The target was oligoribonuclease.

Target sequence: MSTQKSNQNLIWIDLEMTGLDPNKERIIEIATIITDSNLTIVAEGPNLVINQPKELIENMDEWNTKQHGNSGLTKSVLQSSISEQAAEIETLEFISKYVGNKASPMCGNTVSHDRRFLAKYMPALESYFHYRHVDVSSVKELISRWMNDAQTYEKQGSHRAKDDIKESINELRLYKQMLFD

Starting binder sequence: SSGGDEEEDAAQAAEGRRLAPRYIRLMKEIGSGDPEFVKKSIASLKQMDVVYNRVFAKRFERYLAKLEQ

Predicted structure:
């Protein structure tokens, strides 16, 4: 009987939101991926588009309206039947198969913003992570200052949450190679 | 807005009734279902007045009452 559950596994998460202020804005997309400690993908979780009231979507600022319109996310939000709570449940059911409660830091890019939204709107999910972060943007800032060729690593434009996670994992793999190989 | 809004409200209510027991079970399984956590979840649900949140909140209030007996 083989299980891929380990407290050394890492939970990667990305959110899309209607804006920056968690007191005014809401979550519209969530994705998760599990890697082992060597950044090999163990499992891909659900990529869930969350329905929100039409007036909330219509009241996004110009930047978010353009960004989410161009990516197709706005249309998907309005068509979705998935609530925040349904997305939280599905995500928790997925990650708990692979990682113990509070065993993994929150992994991703600029994850402190994601965590603020989770603390407000998905508190059971937020509490499942250890309080620490693995933030690829922090490593990028150091690489940029220590190694000149880091500036040649450009990600494709952000499209959707799961694709952004895969880009972040690939980015960190490259930094791991640069720093330790 | 007659038939469309009523259909959407009914769908949200049905979904909330389906999901709330699963959420409660999951909270119990992962050890996160204490009364204070449930109270915070209710407060978060009430920040937006949509049918999903009303149905979920009612179910959580019943669960909270059971915990406090």
């Amino acid at each position: 009987m083989s299980t891929q559950k380990s407290n050394q596994n890492l939970i990667w998460i990305d959110l899309e939101m209607t804006g920056l202020d968690p007191n005014k804005e809401r979550i519209i997309e969530i994705a998760t991926i599990i890697t082992d400690s060597n950044l090999t993908i163990v499992a891909e979780g659900p990529n869930l588009v969350i329905n929100q009231p039409k007036e909330l979507i219509e009241n996004m600022d110009e930047w978010n309206t353009k960004q989410h319109g161009n990516s197709g996310l706005t249309k998907s939000v309005l068509q979705s039947s998935i609530s925040e709570q349904a997305a939280e449940i599905e995500t928790l059911e997925f990650i708990s198969k692979y990682v113990g409660n509070k065993a993994s830091p929150m992994c991703g890019n600029t994850v402190s913003h994601d965590r603020r939204f989770l603390a407000k709107y998905m508190p059971a999910l937020e509490s499942y992570f250890h309080y620490r972060h693995v933030d690829v943007s922090s490593v990028k800032e150091l690489i940029s200052r220590w190694m000149n060729d880091a500036q040649t690593y450009e990600k494709q434009g952000s499209h959707r949450a799961k694709d952004d996670i895969k880009e972040s994992i690939n980015e960190l793999r490259l930094y791991k190679q640069m720093l330790f190989d | 807005s007659s038939g469309g809004d009523e259909e959407e409200d009914a769908a949200q209510a049905a979904e909330g009734r389906r999901l709330a027991p699963r959420y409660i079970r999951l909270m119990k399984e992962i050890g996160s279902g204490d009364p204070e956590f449930v109270k915070k979840s209710i407060a978060s649900l009430k920040q937006m007045d949509v049918v999903y949140n009303r149905v979920f909140a009612k179910r959580f209030e019943r669960y909270l009452a059971k915990l406090e007996q």

All structures and effects on binding described here were computed, so they are plausible estimates and not measurements.

## Variant 1: Ser44 and Met48

The first variant changed the binder's serine 44 to alanine and methionine 48 to lysine. Ser44, in helix 2, had hydrogen-bonded to the backbone of target Lys120, while Met48, in the following loop, had rested against target Arg26 and Pro53. Introduced together, the changes left predicted affinity about the same.

Ala44 only grazed target Lys120, while Lys48 stayed against target Arg26 and hydrogen-bonded to target Gln52. One polar contact may have offset the loss of another. The starting design remained the parent sequence, on which the next changes were made.

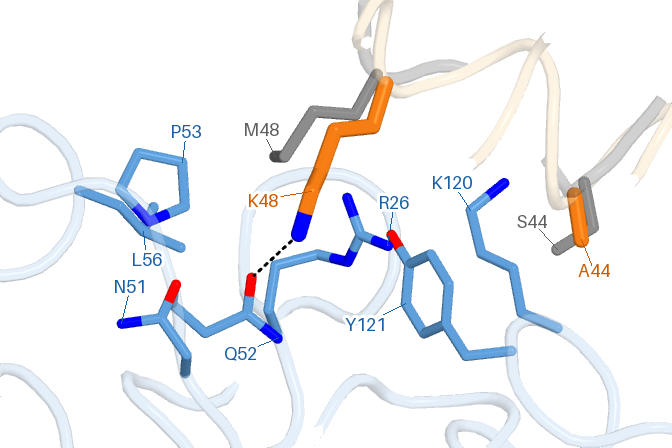
Serine 44 to alanine and methionine 48 to lysine, with old side chains gray, new ones orange and target residues, including Arg26, Gln52, Pro53 and Lys120, blue. Dashes in these pictures mark polar contacts in a single prediction; the discussion ignores those that don't recur across predictions.

## Variant 2: Leu26

In helix 1, binder Leu26 lay against target Ile89, Leu92 and Glu93. The binder was modified by changing leucine 26 to aspartate, and its computed affinity held roughly steady.

Asp26 made no lasting contact, and the binder shifted, losing packing against target Glu88, Ala124 and Arg26. The contacts did not explain why this cost so little. The change was not kept.

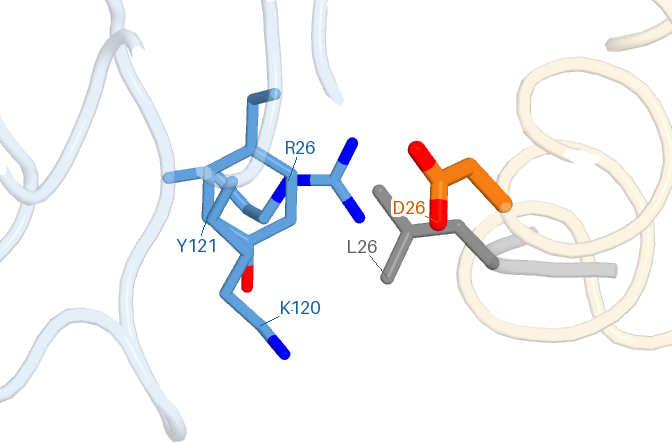
Leucine 26 to aspartate, with the old binder overlaid on the new pose and target Arg26, Lys120 and Tyr121 shown.

## Variant 3: Leu45

Binder Leu45, in helix 2, touched target Gln85. After the change of leucine 45 to tyrosine, predicted affinity was lower than for the parent sequence.

The variant could not be placed reliably on the target. A large, rigid ring may have been too bulky for this site.

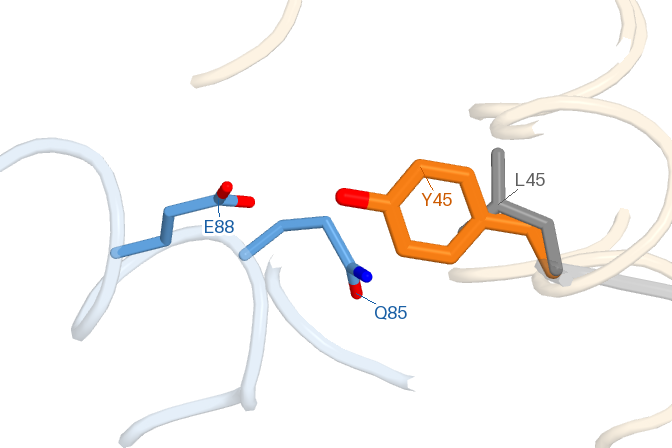
Leucine 45 to tyrosine, overlaid on the parent pose beside target Gln85 and Glu88.

## Variant 4: Phe37

Earlier in helix 2, binder Phe37 covered target Pro123 and Ala124. With phenylalanine 37 changed to methionine, expected affinity went down.

No dependable binding arrangement emerged. Possibly a flexible chain could not replace the flat surface of the ring.

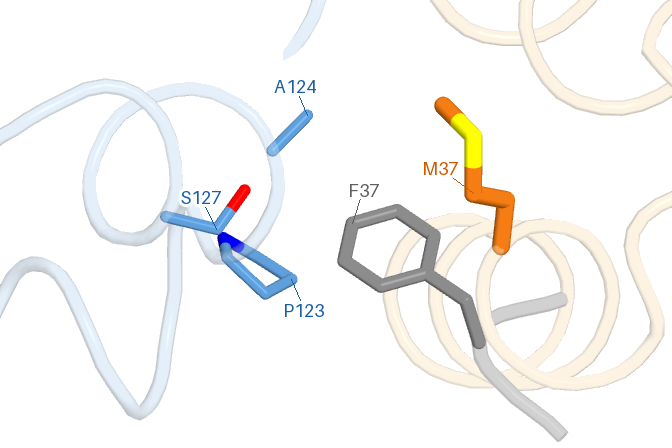
Phenylalanine 37 to methionine, overlaid on the parent pose beside target Pro123, Ala124 and Ser127.

## Variant 5: Phe37 again

The same contact with target Pro123 and Ala124 was altered by changing phenylalanine 37 to leucine. Introduced into the binder, this change reduced predicted affinity.

The binder's placement was again uncertain. Since both replacements were nonpolar, the ring's shape probably mattered beyond its hydrophobicity. The parent sequence kept Phe37.

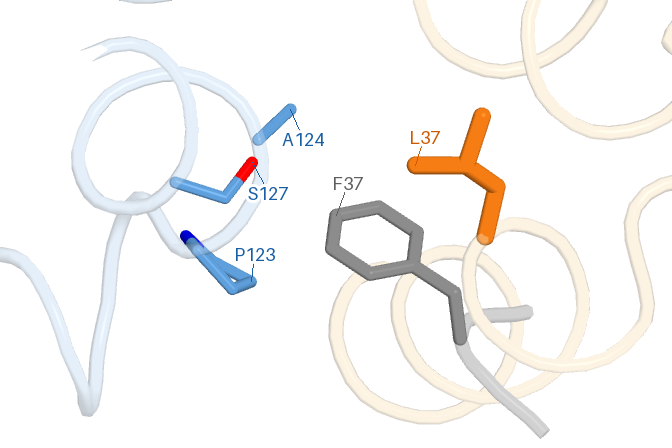
Phenylalanine 37 to leucine, overlaid on the parent pose near target Pro123, Ala124 and Ser127.

## Variant 6: Leu26 and Leu45

Binder Leu26 contacted target Ile89, Leu92 and Glu93, and binder Leu45 contacted target Gln85. The binder was modified through leucine 26 to methionine and leucine 45 to methionine, and its modelled affinity stayed about level.

Met26 retained target Leu92 and Glu93 but not Ile89, and Met45 still met target Gln85. Methionine, close to leucine in size, seemed an adequate substitute. Neither change was carried forward.

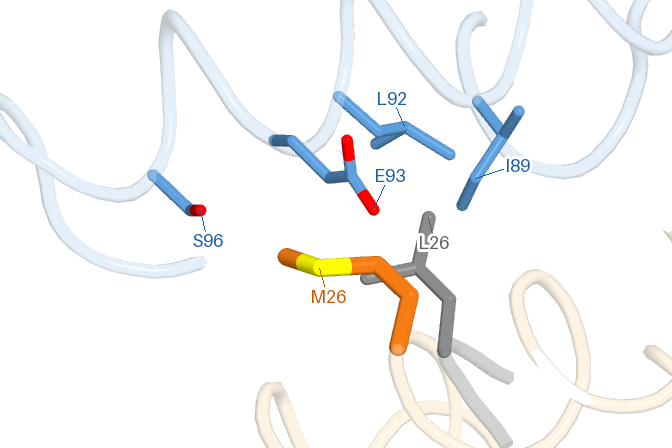
Leucine 26 to methionine, with target Ile89, Leu92, Glu93 and Ser96.

## Variant 7: Tyr52

In helix 3, binder Tyr52 leaned on target Ser83. After the change of tyrosine 52 to arginine, predicted affinity was much higher.

Arg52 kept that contact and added a hydrogen bond to target Gln85, while binder Glu15 gained one to target Ser83. A long hydrogen-bond donor probably suited this polar patch, with its nearby acidic residues, better than a ring did. This variant became the parent sequence.

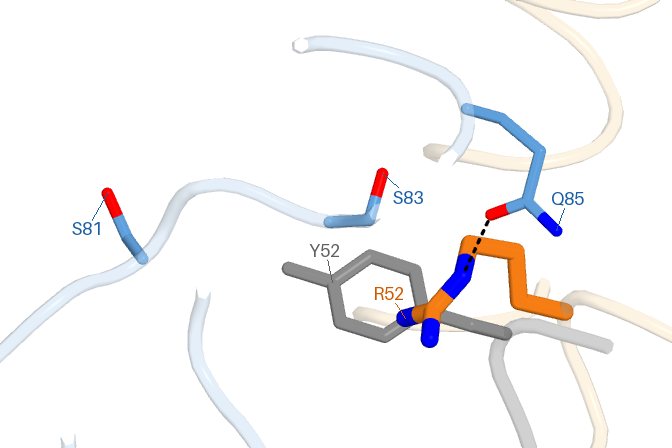
Tyrosine 52 to arginine, with target Ser81, Ser83 and Gln85.

## Variant 8: Leu45 again

The next change was leucine 45 to isoleucine, at the binder position that had touched target Gln85. Under this change, computed affinity went up.

Ile45 itself had no persistent target contact, but binder Ser44 now met target Pro123, and binder Gln47 hydrogen-bonded to the backbone of target Lys120. Branching near the backbone may have seated helix 2 in a way that leucine, methionine and tyrosine did not. Ile45 joined Arg52 in the parent sequence.

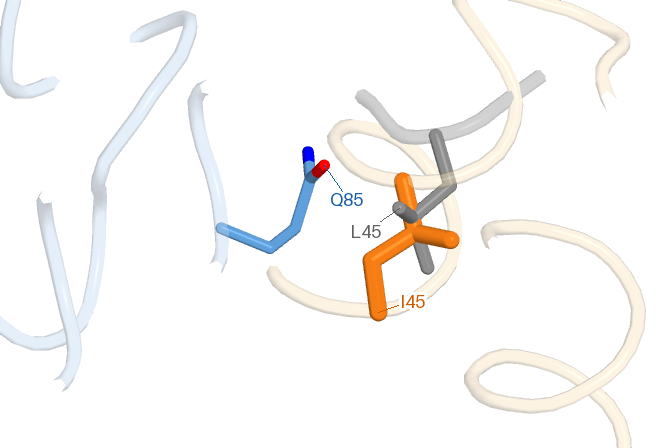
Leucine 45 to isoleucine, with target Gln85.

## Variant 9: Arg25

In the parent sequence, Arg25 of helix 1 formed a salt bridge with target Glu93. Introduced into the binder, arginine 25 to glutamine severely compromised predicted affinity.

Gln25 did not hold on to the target, and contacts from binder Phe37 to target Ser127 and from binder Gln47 to the target's Lys120 backbone disappeared. The shorter, neutral amide probably could not replace the charge pair. Arg25 was retained.

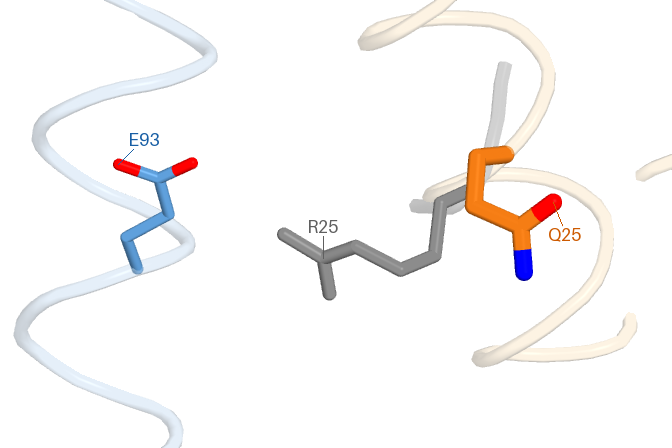
Arginine 25 to glutamine, with target Glu93.

## Variant 10: Ile30

Binder Ile30, in helix 1, nestled among target Leu92, Ala124 and Tyr128. The binder was modified by changing isoleucine 30 to leucine, and its expected affinity fell sharply.

Leu30 kept only Tyr128 of these partners, although its backbone hydrogen-bonded to target Asn101. Binder Gln47 also lost its bond to the target's Lys120 backbone. Because the two side chains are isomers, this hydrophobic patch seemed sensitive to shape. Ile30 stayed.

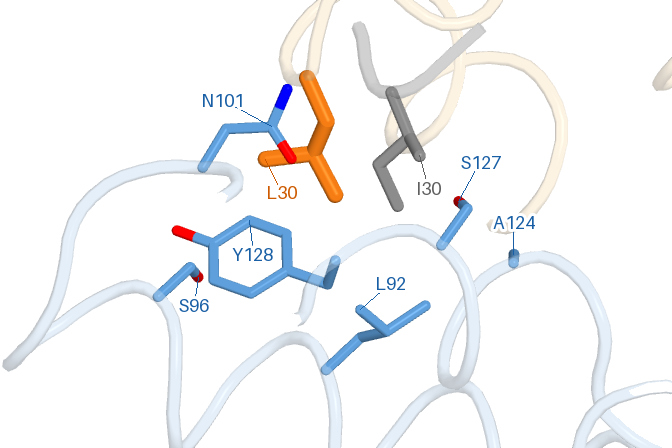
Isoleucine 30 to leucine, with target residues including Leu92, Asn101, Ala124 and Tyr128.

## Variant 11: Gln47

Binder Gln47, in helix 2, lay along target Lys120 and hydrogen-bonded to both its backbone and its side chain. After the change of glutamine 47 to valine, predicted affinity was much lower.

Val47 touched target Gln85 instead, and binder Ile30 parted from target Leu92. Valine's side chain cannot form hydrogen bonds and is less suited to a helix, and either may have contributed. The change was dropped.

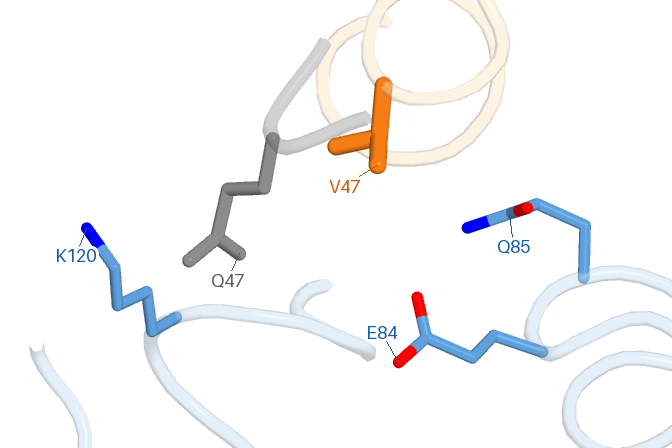
Glutamine 47 to valine, with the old binder overlaid on the new pose near target Glu84, Gln85 and Lys120.

## Variant 12: Glu15 and Met48

This variant combined glutamate 15 to lysine with methionine 48 to arginine. Binder Glu15, in helix 1, had brushed target Ser83 and Ala86, and binder Met48 had rested on target Arg26 and Pro53. Under the two changes, modelled affinity went down steeply.

No trustworthy pose was obtained. Arg48 might have repelled target Arg26, but lysine had been tolerated there in the first variant, and neither change could be blamed alone. Both were discarded.

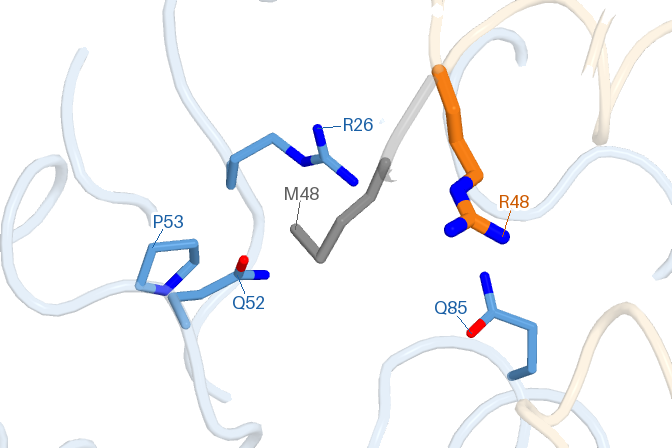
Methionine 48 to arginine, overlaid on the parent pose near target Arg26, Gln52, Pro53 and Gln85.

## Variant 13: Phe56

In helix 3, binder Phe56 pressed against target Gln85. Introduced into the binder, phenylalanine 56 to methionine improved predicted affinity.

Met56 preserved the contact, and binder Leu19 now reached target Gln85 too. A slimmer, flexible side chain may have let the helices close around that residue. Met56 entered the parent sequence.

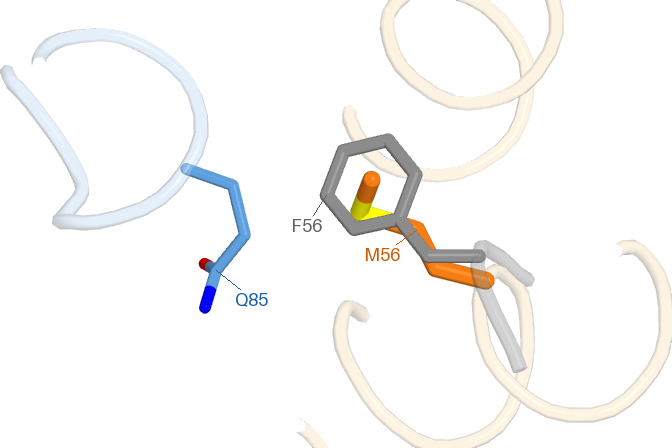
Phenylalanine 56 to methionine, with target Gln85.

## Variant 14: Ser32 and Phe37

Binder Ser32, in the loop after helix 1, had no regular target partner, while binder Phe37 now lay on target Ala124 and Ser127. The binder was modified through serine 32 to leucine and phenylalanine 37 to histidine, and its computed affinity rose.

Leu32 took over target Ala124 and Ser127, leaving His37 only skimming the latter. Helix 1 gained some contacts and lost others, including the hydrogen bond from binder Glu15 to target Ser83. Leucine may have filled the role that had made Phe37 hard to replace, though neither change was tested alone. Both passed into the parent sequence.

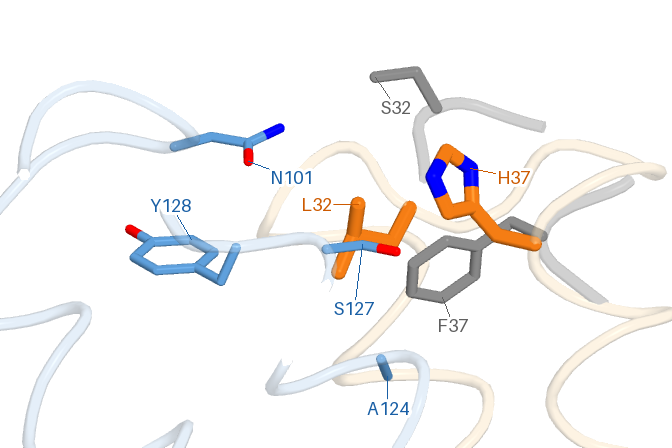
Serine 32 to leucine and phenylalanine 37 to histidine, with the old binder overlaid on the new pose near target Asn101, Ala124, Ser127 and Tyr128.

## Variant 15: Gln12

Binder Gln12, in helix 1, made no sustained contact with the target. After the change of glutamine 12 to glutamate, predicted affinity was far lower.

The binder had no well-defined placement, and the contacts offered no explanation. Extra negative charge near its already acidic N-terminus was one possible cause. Gln12 was kept.

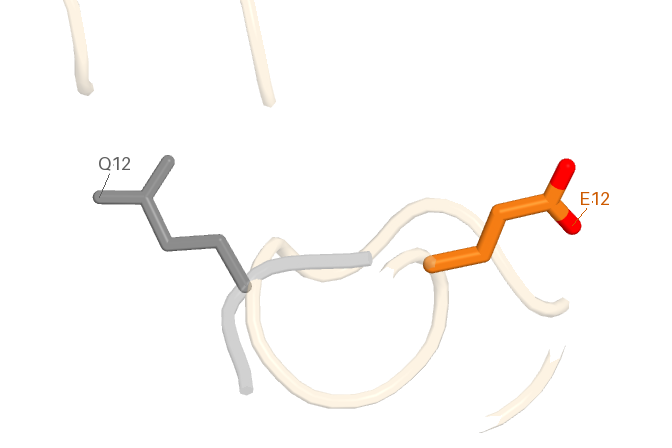
Glutamine 12 to glutamate, overlaid on the parent pose, with no target residue close enough to show.

## What the predictions favored

Variant 14 was the best design, with predicted binding far stronger than at the start. It carried Leu32, His37, Ile45, Arg52 and Met56.

Final binder sequence: SSGGDEEEDAAQAAEGRRLAPRYIRLMKEIGLGDPEHVKKSIASIKQMDVVRNRVMAKRFERYLAKLEQ

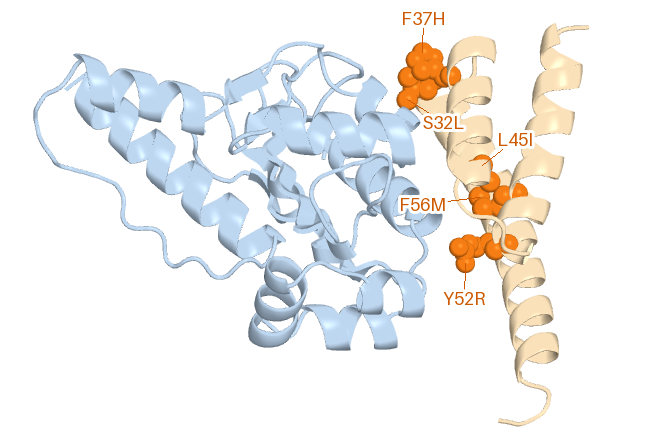
The final complex, with the target pale blue, the binder pale orange and side chains that differ from the start as orange spheres.

In helix 1, the predictions favored a nonpolar face edged with polar groups. Binder Leu19, Tyr23 and Leu26 lined the target helix from Gln85 to Glu93, with Tyr23 hydrogen-bonding to target Glu88, although position 26 tolerated substitution. Target Glu93 appeared to call for positive charge: binder Arg22 paired with it in the final model, and replacing binder Arg25 was costly. Isoleucine was preferred over leucine at binder position 30, against target Leu92 and Tyr128.

Target Ala124 and Ser127 seemed to need hydrophobic cover, from binder Phe37 or from Leu32 accompanied by His37. Near target Lys120 and Tyr121, the favored binder carried polar Ser44 and Gln47, while its Met48 lay on target Arg26 and Pro53. Around target Ser83 and Gln85, the predictions preferred arginine at binder position 52 and medium-sized nonpolar residues at 45 and 56, namely isoleucine and methionine.

On the binder, they argued against the aromatic residues tried at 45, 52 and 56, valine at 47, glutamate at 12, lysine at 15 combined with arginine at 48, and replacing Phe37 with an aliphatic residue on its own.